The target is the HTH hxlR-type domain-containing protein from Segatella buccae.

Target sequence: MVTAPNLSKCPIRNVLSRICRPDTLWVLHLLEAHGEATLHDFGKWMEGVSYEDMENAVRSLAEDRIIGLDTRGKYSLTDTGRSFLPPMRALEKWCEKQIEE

Starting minibinder sequence: PTTVERFLALLDSTGLSSREKRRFRLSFAAAVAFTKHFEEQLGGPVPEQDVREAFFDNVAEYGLSEETKERFFSMFLEILGSDELFEELLSHL

Folding the sequences together gives this model.
């Protein structure tokens, strides 16, 4: 089993299988842009994505410890999640068009 | 034709909708970008079996034949190994 330095309990294979989905990428992008968000915020911002698909993307990231939920009910990037910002930025100019789908 | 041109042609030959093709292109590019990121963090390649398993999980929802998925994976590995091909891929998103 191979792990990234910032993914001590989450194999790279599992992260890659989850993080590369468009809804997941959109959640990460929104947390980069806003710093923190509730499920209500994601629901408002992710137009065209069903509540179930949005919630599944958020839950998947939280289970992998890429995002964390605080006692106020707000999600934010963990240190692991912040380590993914460089590859996100490589995609950034394209994500604005594709994610709005 | 370049690997990216072959990728786009293969994708066009599928029965996927325009929405599915756009989502596939984004997921494919993201898989390259994140794999390159992990290789940088590791100081070496991510084991091919791990990358393969993740790739096949990512594309499972599109109903493609196993042969077509293998062709896409072969192209993925070629693009992963070339910064020039990755930049070309991004220009077509």
């Amino acid at each position: 089993m191979v792990t990234a330095p910032n993914l001590s309990k989450c194999p790279i294979r599992n992260v890659l299988s989850r993080i590369c989905r468009p809804d997941t990428l959109w959640v990460l992008h929104l947390l980069e842009a806003h710093g923190e968000a509730t499920l209500h915020d994601f629901g408002k911002w992710m137009e065209g994505v069903s509540y179930e698909d949005m919630e599944n993307a958020v839950r998947s990231l939280a289970e992998d410890r890429i995002i964390g939920l605080d006692t106020r009910g707000k999600y934010s990037l963990t240190d692991t999640g912040r380590s993914f910002l460089p590859p996100m930025r490589a995609l950034e100019k394209w994500c604005e068009k594709q994610i709005e789908e | 034709p370049t690997t990216v041109e072959r990728f786009l042609a293969l994708l066009d030959s599928t029965g996927l909708s325009s929405r599915e093709k756009r989502r596939f292109r984004l997921s494919f590019a993201a898989a390259v970008a994140f794999t390159k990121h992990f290789e940088e963090q590791l100081g070496g390649p991510v084991p091919e079996q791990d990358v393969r398993e993740a790739f096949f999980d990512n594309v499972a929802e599109y109903g493609l034949s196993e042969e077509t998925k293998e062709r896409f994976f072969s192209m993925f590995l070629e693009i992963l190994g070339s910064d020039e091909l990755f930049e070309e891929l991004l220009s077509h998103l």

All structures here were modelled, and all effects on binding were predicted from those models rather than measured.

The first variant made the edit D50M in the starting binder, which served as the initial reference. D50, on helix 3, lay against the target's R13. The variant ranked far worse, and the binder could no longer be placed reliably on the target. Removing a negative charge beside an arginine may have been costly, but there were no trustworthy new contacts to check that against.

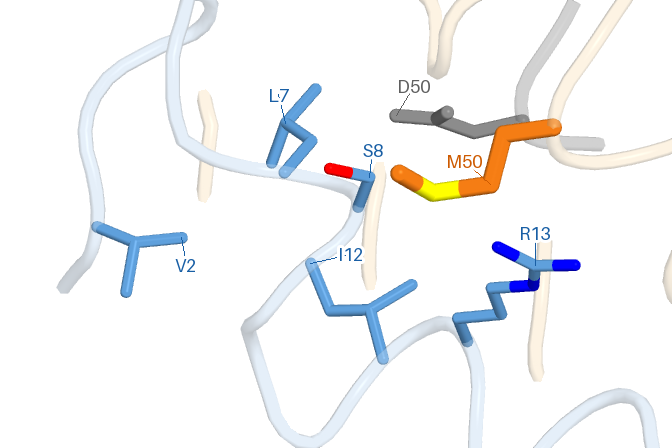
D50M, with the old side chain in gray, the new one in orange and target residues, including I12 and R13, in blue. Throughout, dashed lines are the polar contacts of just the one model drawn; only those that persist from model to model count as bonds in the text.

F76L changed a position on binder helix 4 that had no consistent contact with the target. Predicted affinity was higher, and this variant became the reference. L76 also stayed out of the interface. Elsewhere, binder L26 reached target L91, while binder A30 and A33 lost touch with target L25 and L91, respectively. The smaller side chain may have let the helices settle differently, though the contacts do not directly explain the gain.

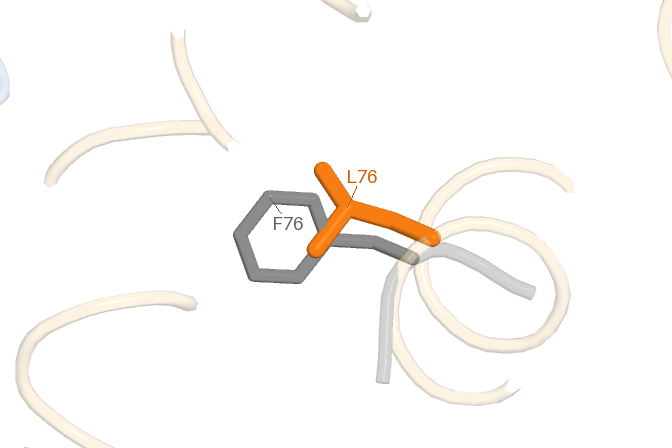
F76L in the binder, with no target residue near enough to be drawn.

Next came A54Q on helix 3, where the alanine sat against target L16 and S17. The result was a large predicted loss, and the edit was dropped. No dependable bound arrangement emerged. A likely reading is that helix 3 runs so close to the target here that a methyl group fits and a glutamine does not.

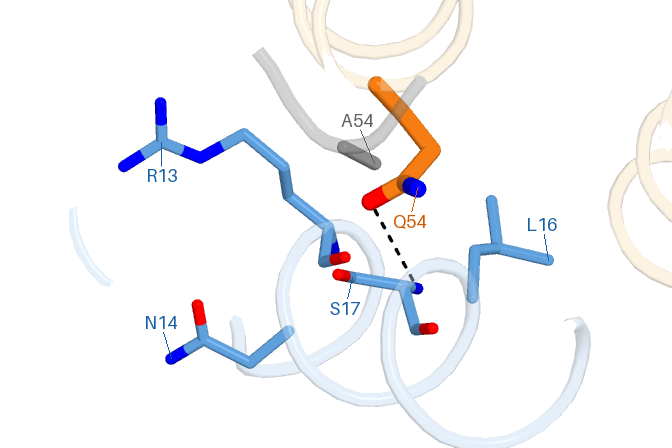
A54Q beside target R13, N14, L16 and S17.

F34V altered helix 2, where the phenylalanine ring lay among target I19, C20, L25, F84, P87 and M88. It ranked far below the reference. Valine kept C20 and F84 and picked up target L16, but let go of the rest. A short, branched side chain probably could not fill this broad hydrophobic patch, and a new hydrogen bond from binder N58 to the backbone of target S17 did not make up the difference.

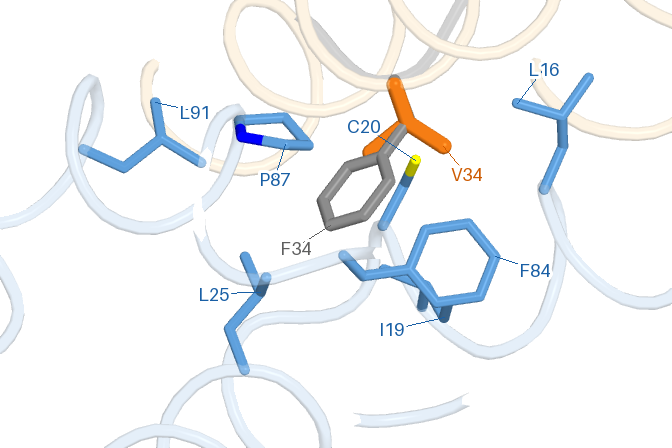
F34V among target L16, I19, C20, L25, F84, P87 and L91.

A31M+S82D combined an edit on helix 2, where A31 only grazed target C20, with one at a loop serine that made no regular contact with the target. The predicted effect was positive, and both edits joined F76L in the reference. M31 rested against target L16 and C20, while D82 found no steady partner. Binder N58 now hydrogen-bonded to the backbone of target S17 and C20, and binder A33 met target P87. Methionine filling spare hydrophobic space is a plausible explanation, although this variant cannot divide the credit between the edits.

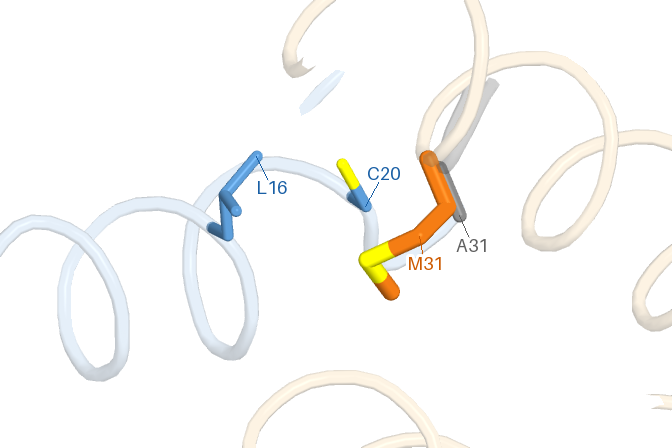
A31M next to target L16 and C20.

F34L put leucine in place of the ring that contacted target I19, C20, L25, F84, P87 and M88. Predicted affinity was lower, so phenylalanine stayed. Leucine held on to I19, C20, F84 and P87 but did not reach L25 or M88. This suggests that being hydrophobic is not enough here, and that the patch suits the length and flat face of an aromatic ring.

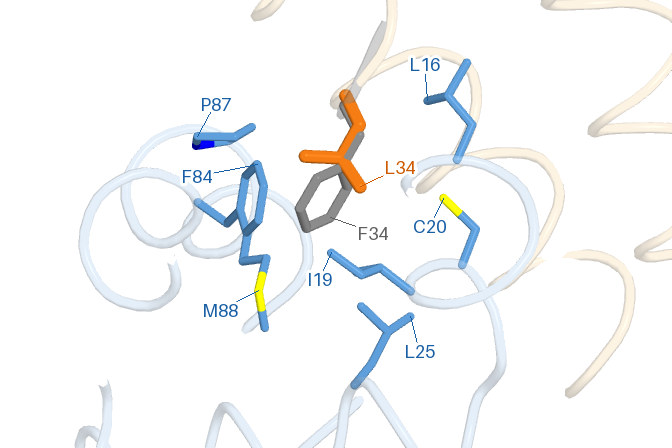
F34L with target L16, I19, C20, L25, F84, P87 and M88.

N58Q lengthened the helix 3 amide that hydrogen-bonded to the backbone of target S17 and C20. The ranking was essentially unchanged, and the reference kept asparagine. Glutamine preserved the bond to C20 and leaned on target C20 and R21. Its neighbor, binder D57, left target S17 and moved its salt bridge from target R21 to R13. The site appears to tolerate a longer amide that can still bond to the backbone.

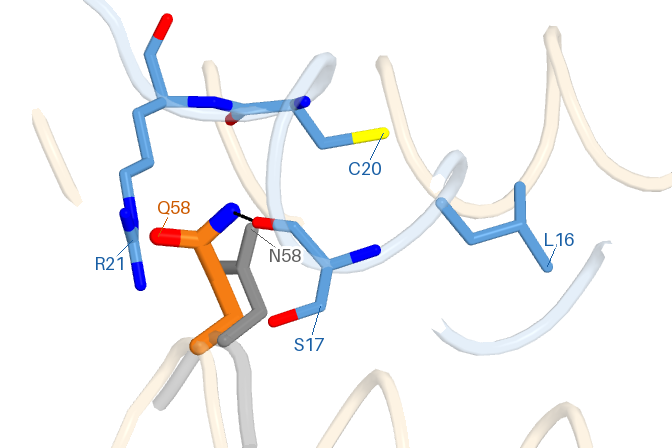
N58Q near target L16, S17, C20 and R21.

H37D+L42E placed two acids on helix 2. H37 had hydrogen-bonded to the backbone of target S83 and touched F84 and P87, while L42 had rested on target I12. This variant ranked worse and was set aside. D37 retained only P87, E42 made no lasting contact, and binder A33 and D50 lost target P87 and R13, respectively. Carboxylates are probably poor partners for these largely nonpolar spots, but either edit could account for the loss.

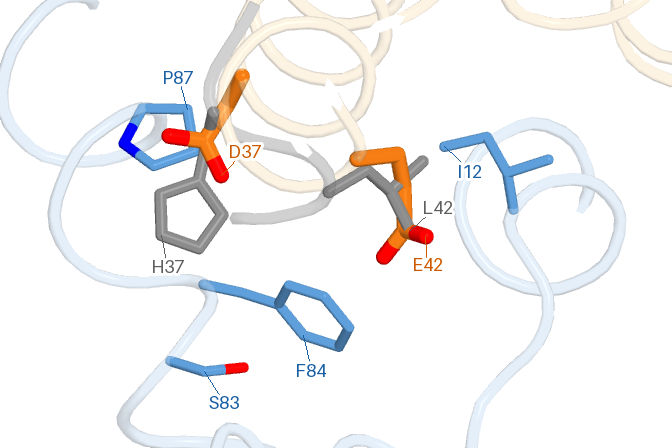
H37D+L42E with target I12, S83, F84 and P87.

With N58W, tryptophan replaced the asparagine bonded to the backbone of target S17 and C20. The predicted effect was strongly negative, and the modelled complex was too uncertain to read contacts from. Since glutamine had been tolerated, the rigid indole may have been too bulky, or unable to reproduce an amide's hydrogen bonding.

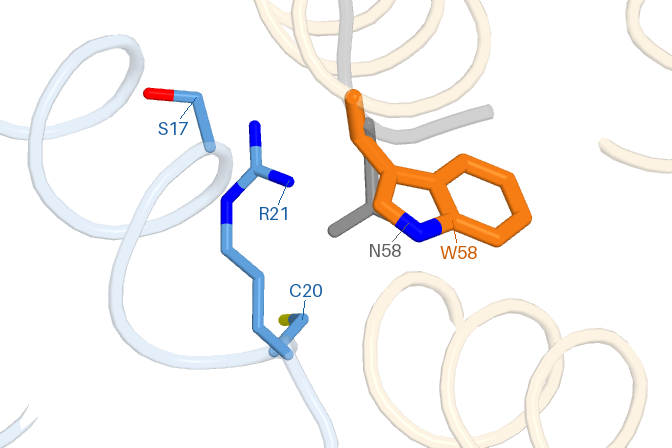
N58W beside target S17, C20 and R21.

A33D changed a helix 2 alanine that touched target P87. It brought a predicted gain and was carried forward, so the reference now held F76L+A31M+S82D+A33D. Aspartate touched the same proline and formed no new hydrogen bond or salt bridge with the target. The contacts leave this improvement unexplained.

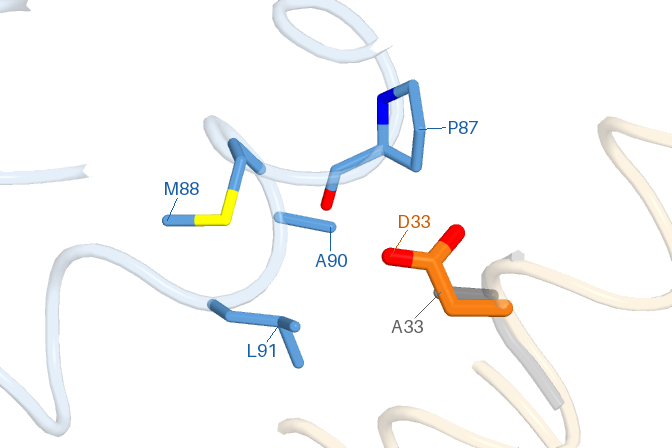
A33D near target P87, M88, A90 and L91.

F34L was then made in this updated reference, where F34 still sat among target I19, C20, L25, F84, P87 and M88. Predicted affinity was far lower. Leucine contacted target L16, I19, C20 and M88, giving up L25, F84 and P87. Other parts of helix 2 shifted too: binder D33 moved from target P87 to M88 and the backbone of R89, binder L26 traded target L91 for A90, and binder R22 lost its salt bridge to target E101. The ring may therefore help position the whole helix as well as cover the patch.

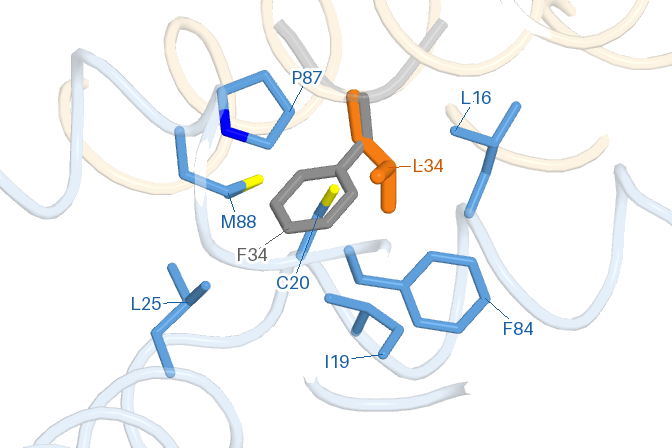
F34L surrounded by target L16, I19, C20, L25, F84, P87 and M88.

N58E introduced an acid where asparagine hydrogen-bonded to the backbone of target S17 and C20. The variant ranked far worse and yielded no credible binding geometry. The comparison with glutamine is useful, because the two are nearly the same size. A charged glutamate cannot donate a hydrogen bond to a backbone carbonyl, so the likely problem was chemistry more than length.

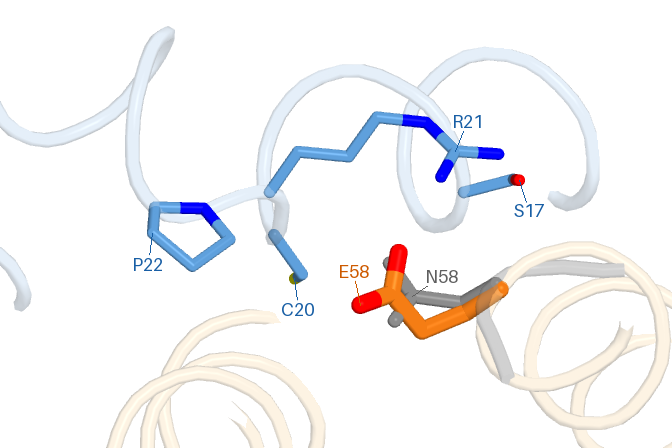
N58E laid onto the reference's pose, with target S17, C20, R21 and P22.

R23E+L26F edited the early part of helix 2. R23 had touched target P22 and formed a salt bridge with target D23, and L26 had nestled among target P22, L25, L91 and W94. Together the edits produced a large predicted loss. E23 kept P22 but lost the salt bridge, while F26 added target R21 and C95 and lost W94. Putting an acid near the target's aspartate is an obvious suspect, though the larger ring may also have fitted poorly.

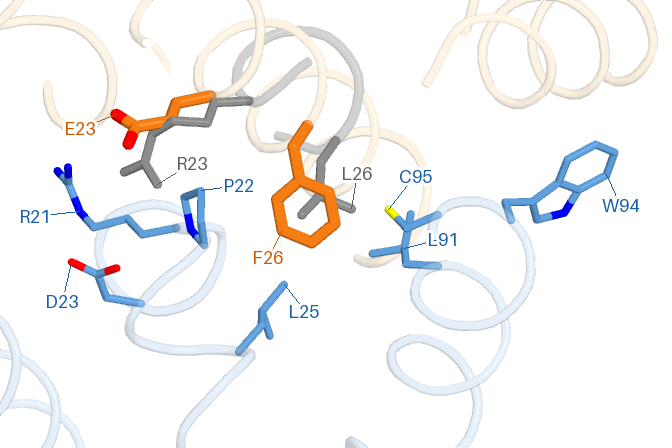
R23E+L26F with target R21, P22, D23, L25, L91, W94 and C95.

H37R replaced the histidine that bonded to the backbone of target S83 and lay against F84 and P87. The predicted effect was sharply negative. Arginine hydrogen-bonded to the backbone of both S83 and F84 and still touched F84, but it lost P87. Binder F34 also lost that proline, and the salt bridge between binder E61 and target R21 disappeared. A compact ring that fits beside P87 seems to matter more here than extra hydrogen bonding.

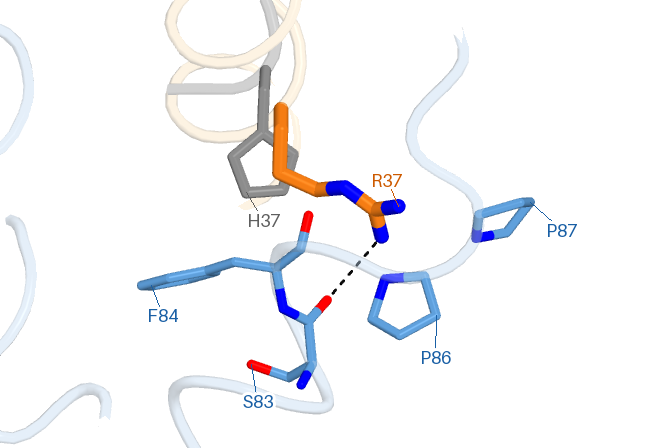
H37R beside target S83, F84, P86 and P87.

In R22M+F38Y, both edits fell on helix 2. R22 had formed a salt bridge with target E101, and F38 had contacted target V15, L16 and F84. Predicted affinity was much lower than for the reference. M22 lost E101 and only brushed target W94, whereas Y38 kept the old contacts and added target L7 and I12. The missing salt bridge, a hydroxyl in nonpolar surroundings, or both could be responsible.

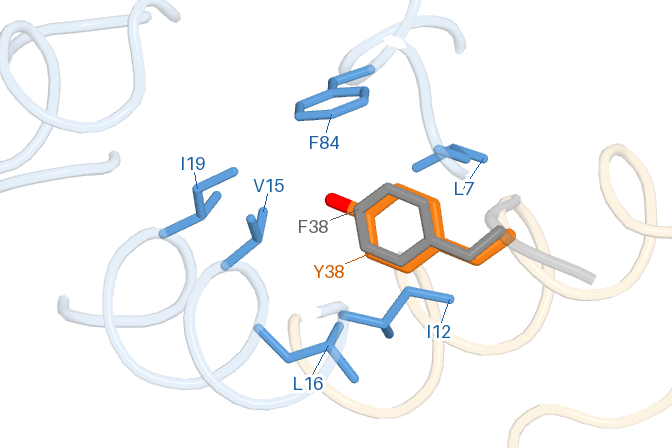
F38Y among target L7, I12, V15, L16, I19 and F84.

S27Y+D50E changed a helix 2 serine that hydrogen-bonded to the backbone of target C20, along with the helix 3 aspartate next to target R13. The pair ranked far worse. Y27 touched C20 without the hydrogen bond, and E50 stayed against R13. Binder D57 came away from target S17, and binder N58 lost its own bond to C20. Tyrosine may have crowded this polar network, but a cost from the longer acid cannot be excluded.

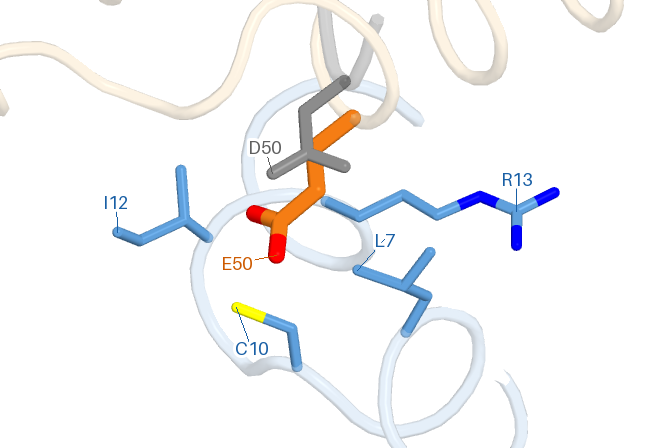
D50E near target L7, C10, I12 and R13.

E40Q removed the charge from a helix 2 residue with no persistent target contact. The predicted effect was about neutral, and the edit was not kept. Q40 did not engage the target either, which fits a position that contributes little to the interface.

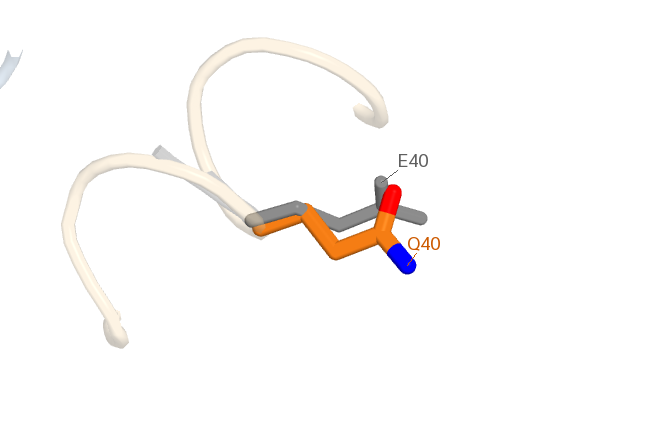
E40Q in the binder, with no target residue close enough to appear.

M31Q swapped the methionine lying against target L16 and C20 for a polar side chain of similar length. The outcome was a predicted loss. Glutamine kept C20 but lost L16, and binder N58 moved its backbone hydrogen bonding from target S17 and C20 to L16. Because binder D82 was unchanged, this variant supports a contribution from methionine itself, probably through nonpolar contact with L16.

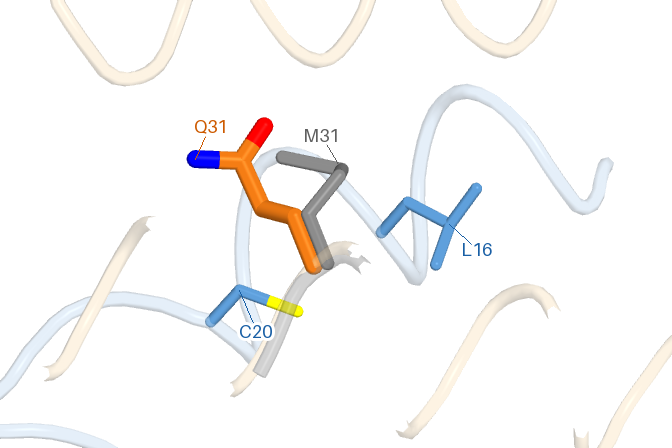
M31Q next to target L16 and C20.

H37N+A54Y edited both of the main contacting helices. H37 had engaged the backbone of target S83 as well as F84 and P87, and A54 had sat against target R13, L16 and S17. The variant ranked far worse, with no reliable placement on the target. Crowding at binder position 54 would agree with A54Q, and loss of the histidine ring would agree with H37R, so neither edit can be singled out.

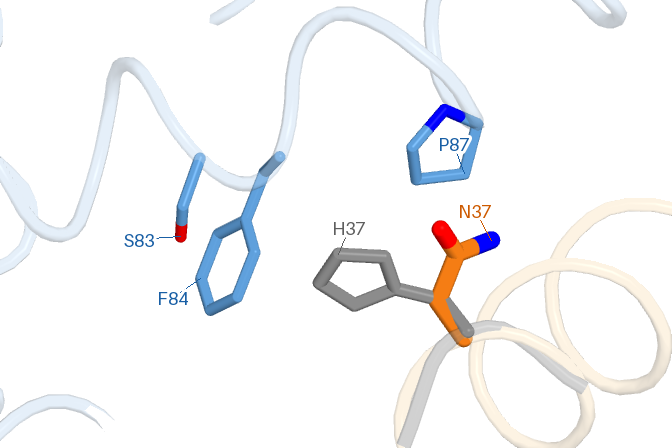
H37N laid onto the reference's pose, with target S83, F84 and P87.

The best design overall was the reference carrying A31M+A33D+F76L+S82D. It ranked far better than the starting binder, and its interface was predicted with confidence.

Final sequence: PTTVERFLALLDSTGLSSREKRRFRLSFAAMVDFTKHFEEQLGGPVPEQDVREAFFDNVAEYGLSEETKERFFSMLLEILGDDELFEELLSHL

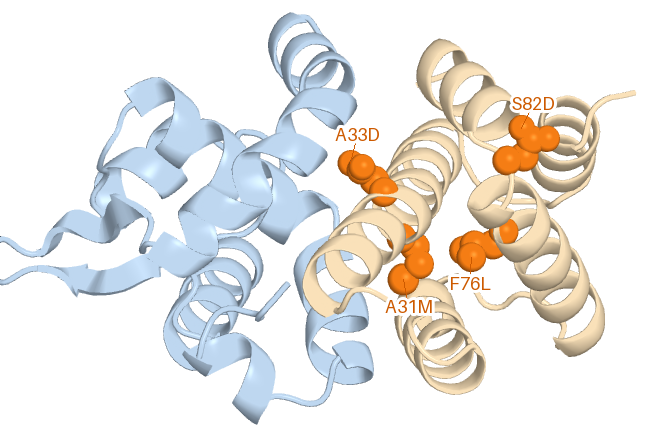
The whole final complex, with the target in pale blue, the binder in pale orange and the side chains that differ from the start as orange spheres.

For this target, the predictions favor a binder whose helix 2 covers the hydrophobic surface around target L16, I19, C20, L25, F84, P87 and M88. The clearest preference is for phenylalanine at binder position 34, where valine and leucine both fell short. Beside it, methionine is favored at 31 and histidine at 37. Binder L26 and F38 extend the nonpolar face, S27 bonds to the target backbone, and R22 and R23 pair with target E101 and D23, although these binder residues were only ever edited in pairs.

On helix 3, the predictions favor a small residue at 54, an amide at 58 that can bond to the target backbone, and aspartate at 50. Binder E53, D57 and E61 supply further acids facing target R13 and R21 in the model, but were never varied. Leucine at binder position 76 and aspartate at 33 each gave a predicted gain without a clear structural reason, while D82 was never tested alone. The changes to avoid are shrinking binder F34, making position 31 polar, replacing H37, adding bulk at 54, putting an acid or a large ring at 58, and probably removing charges that face an opposite charge on the target.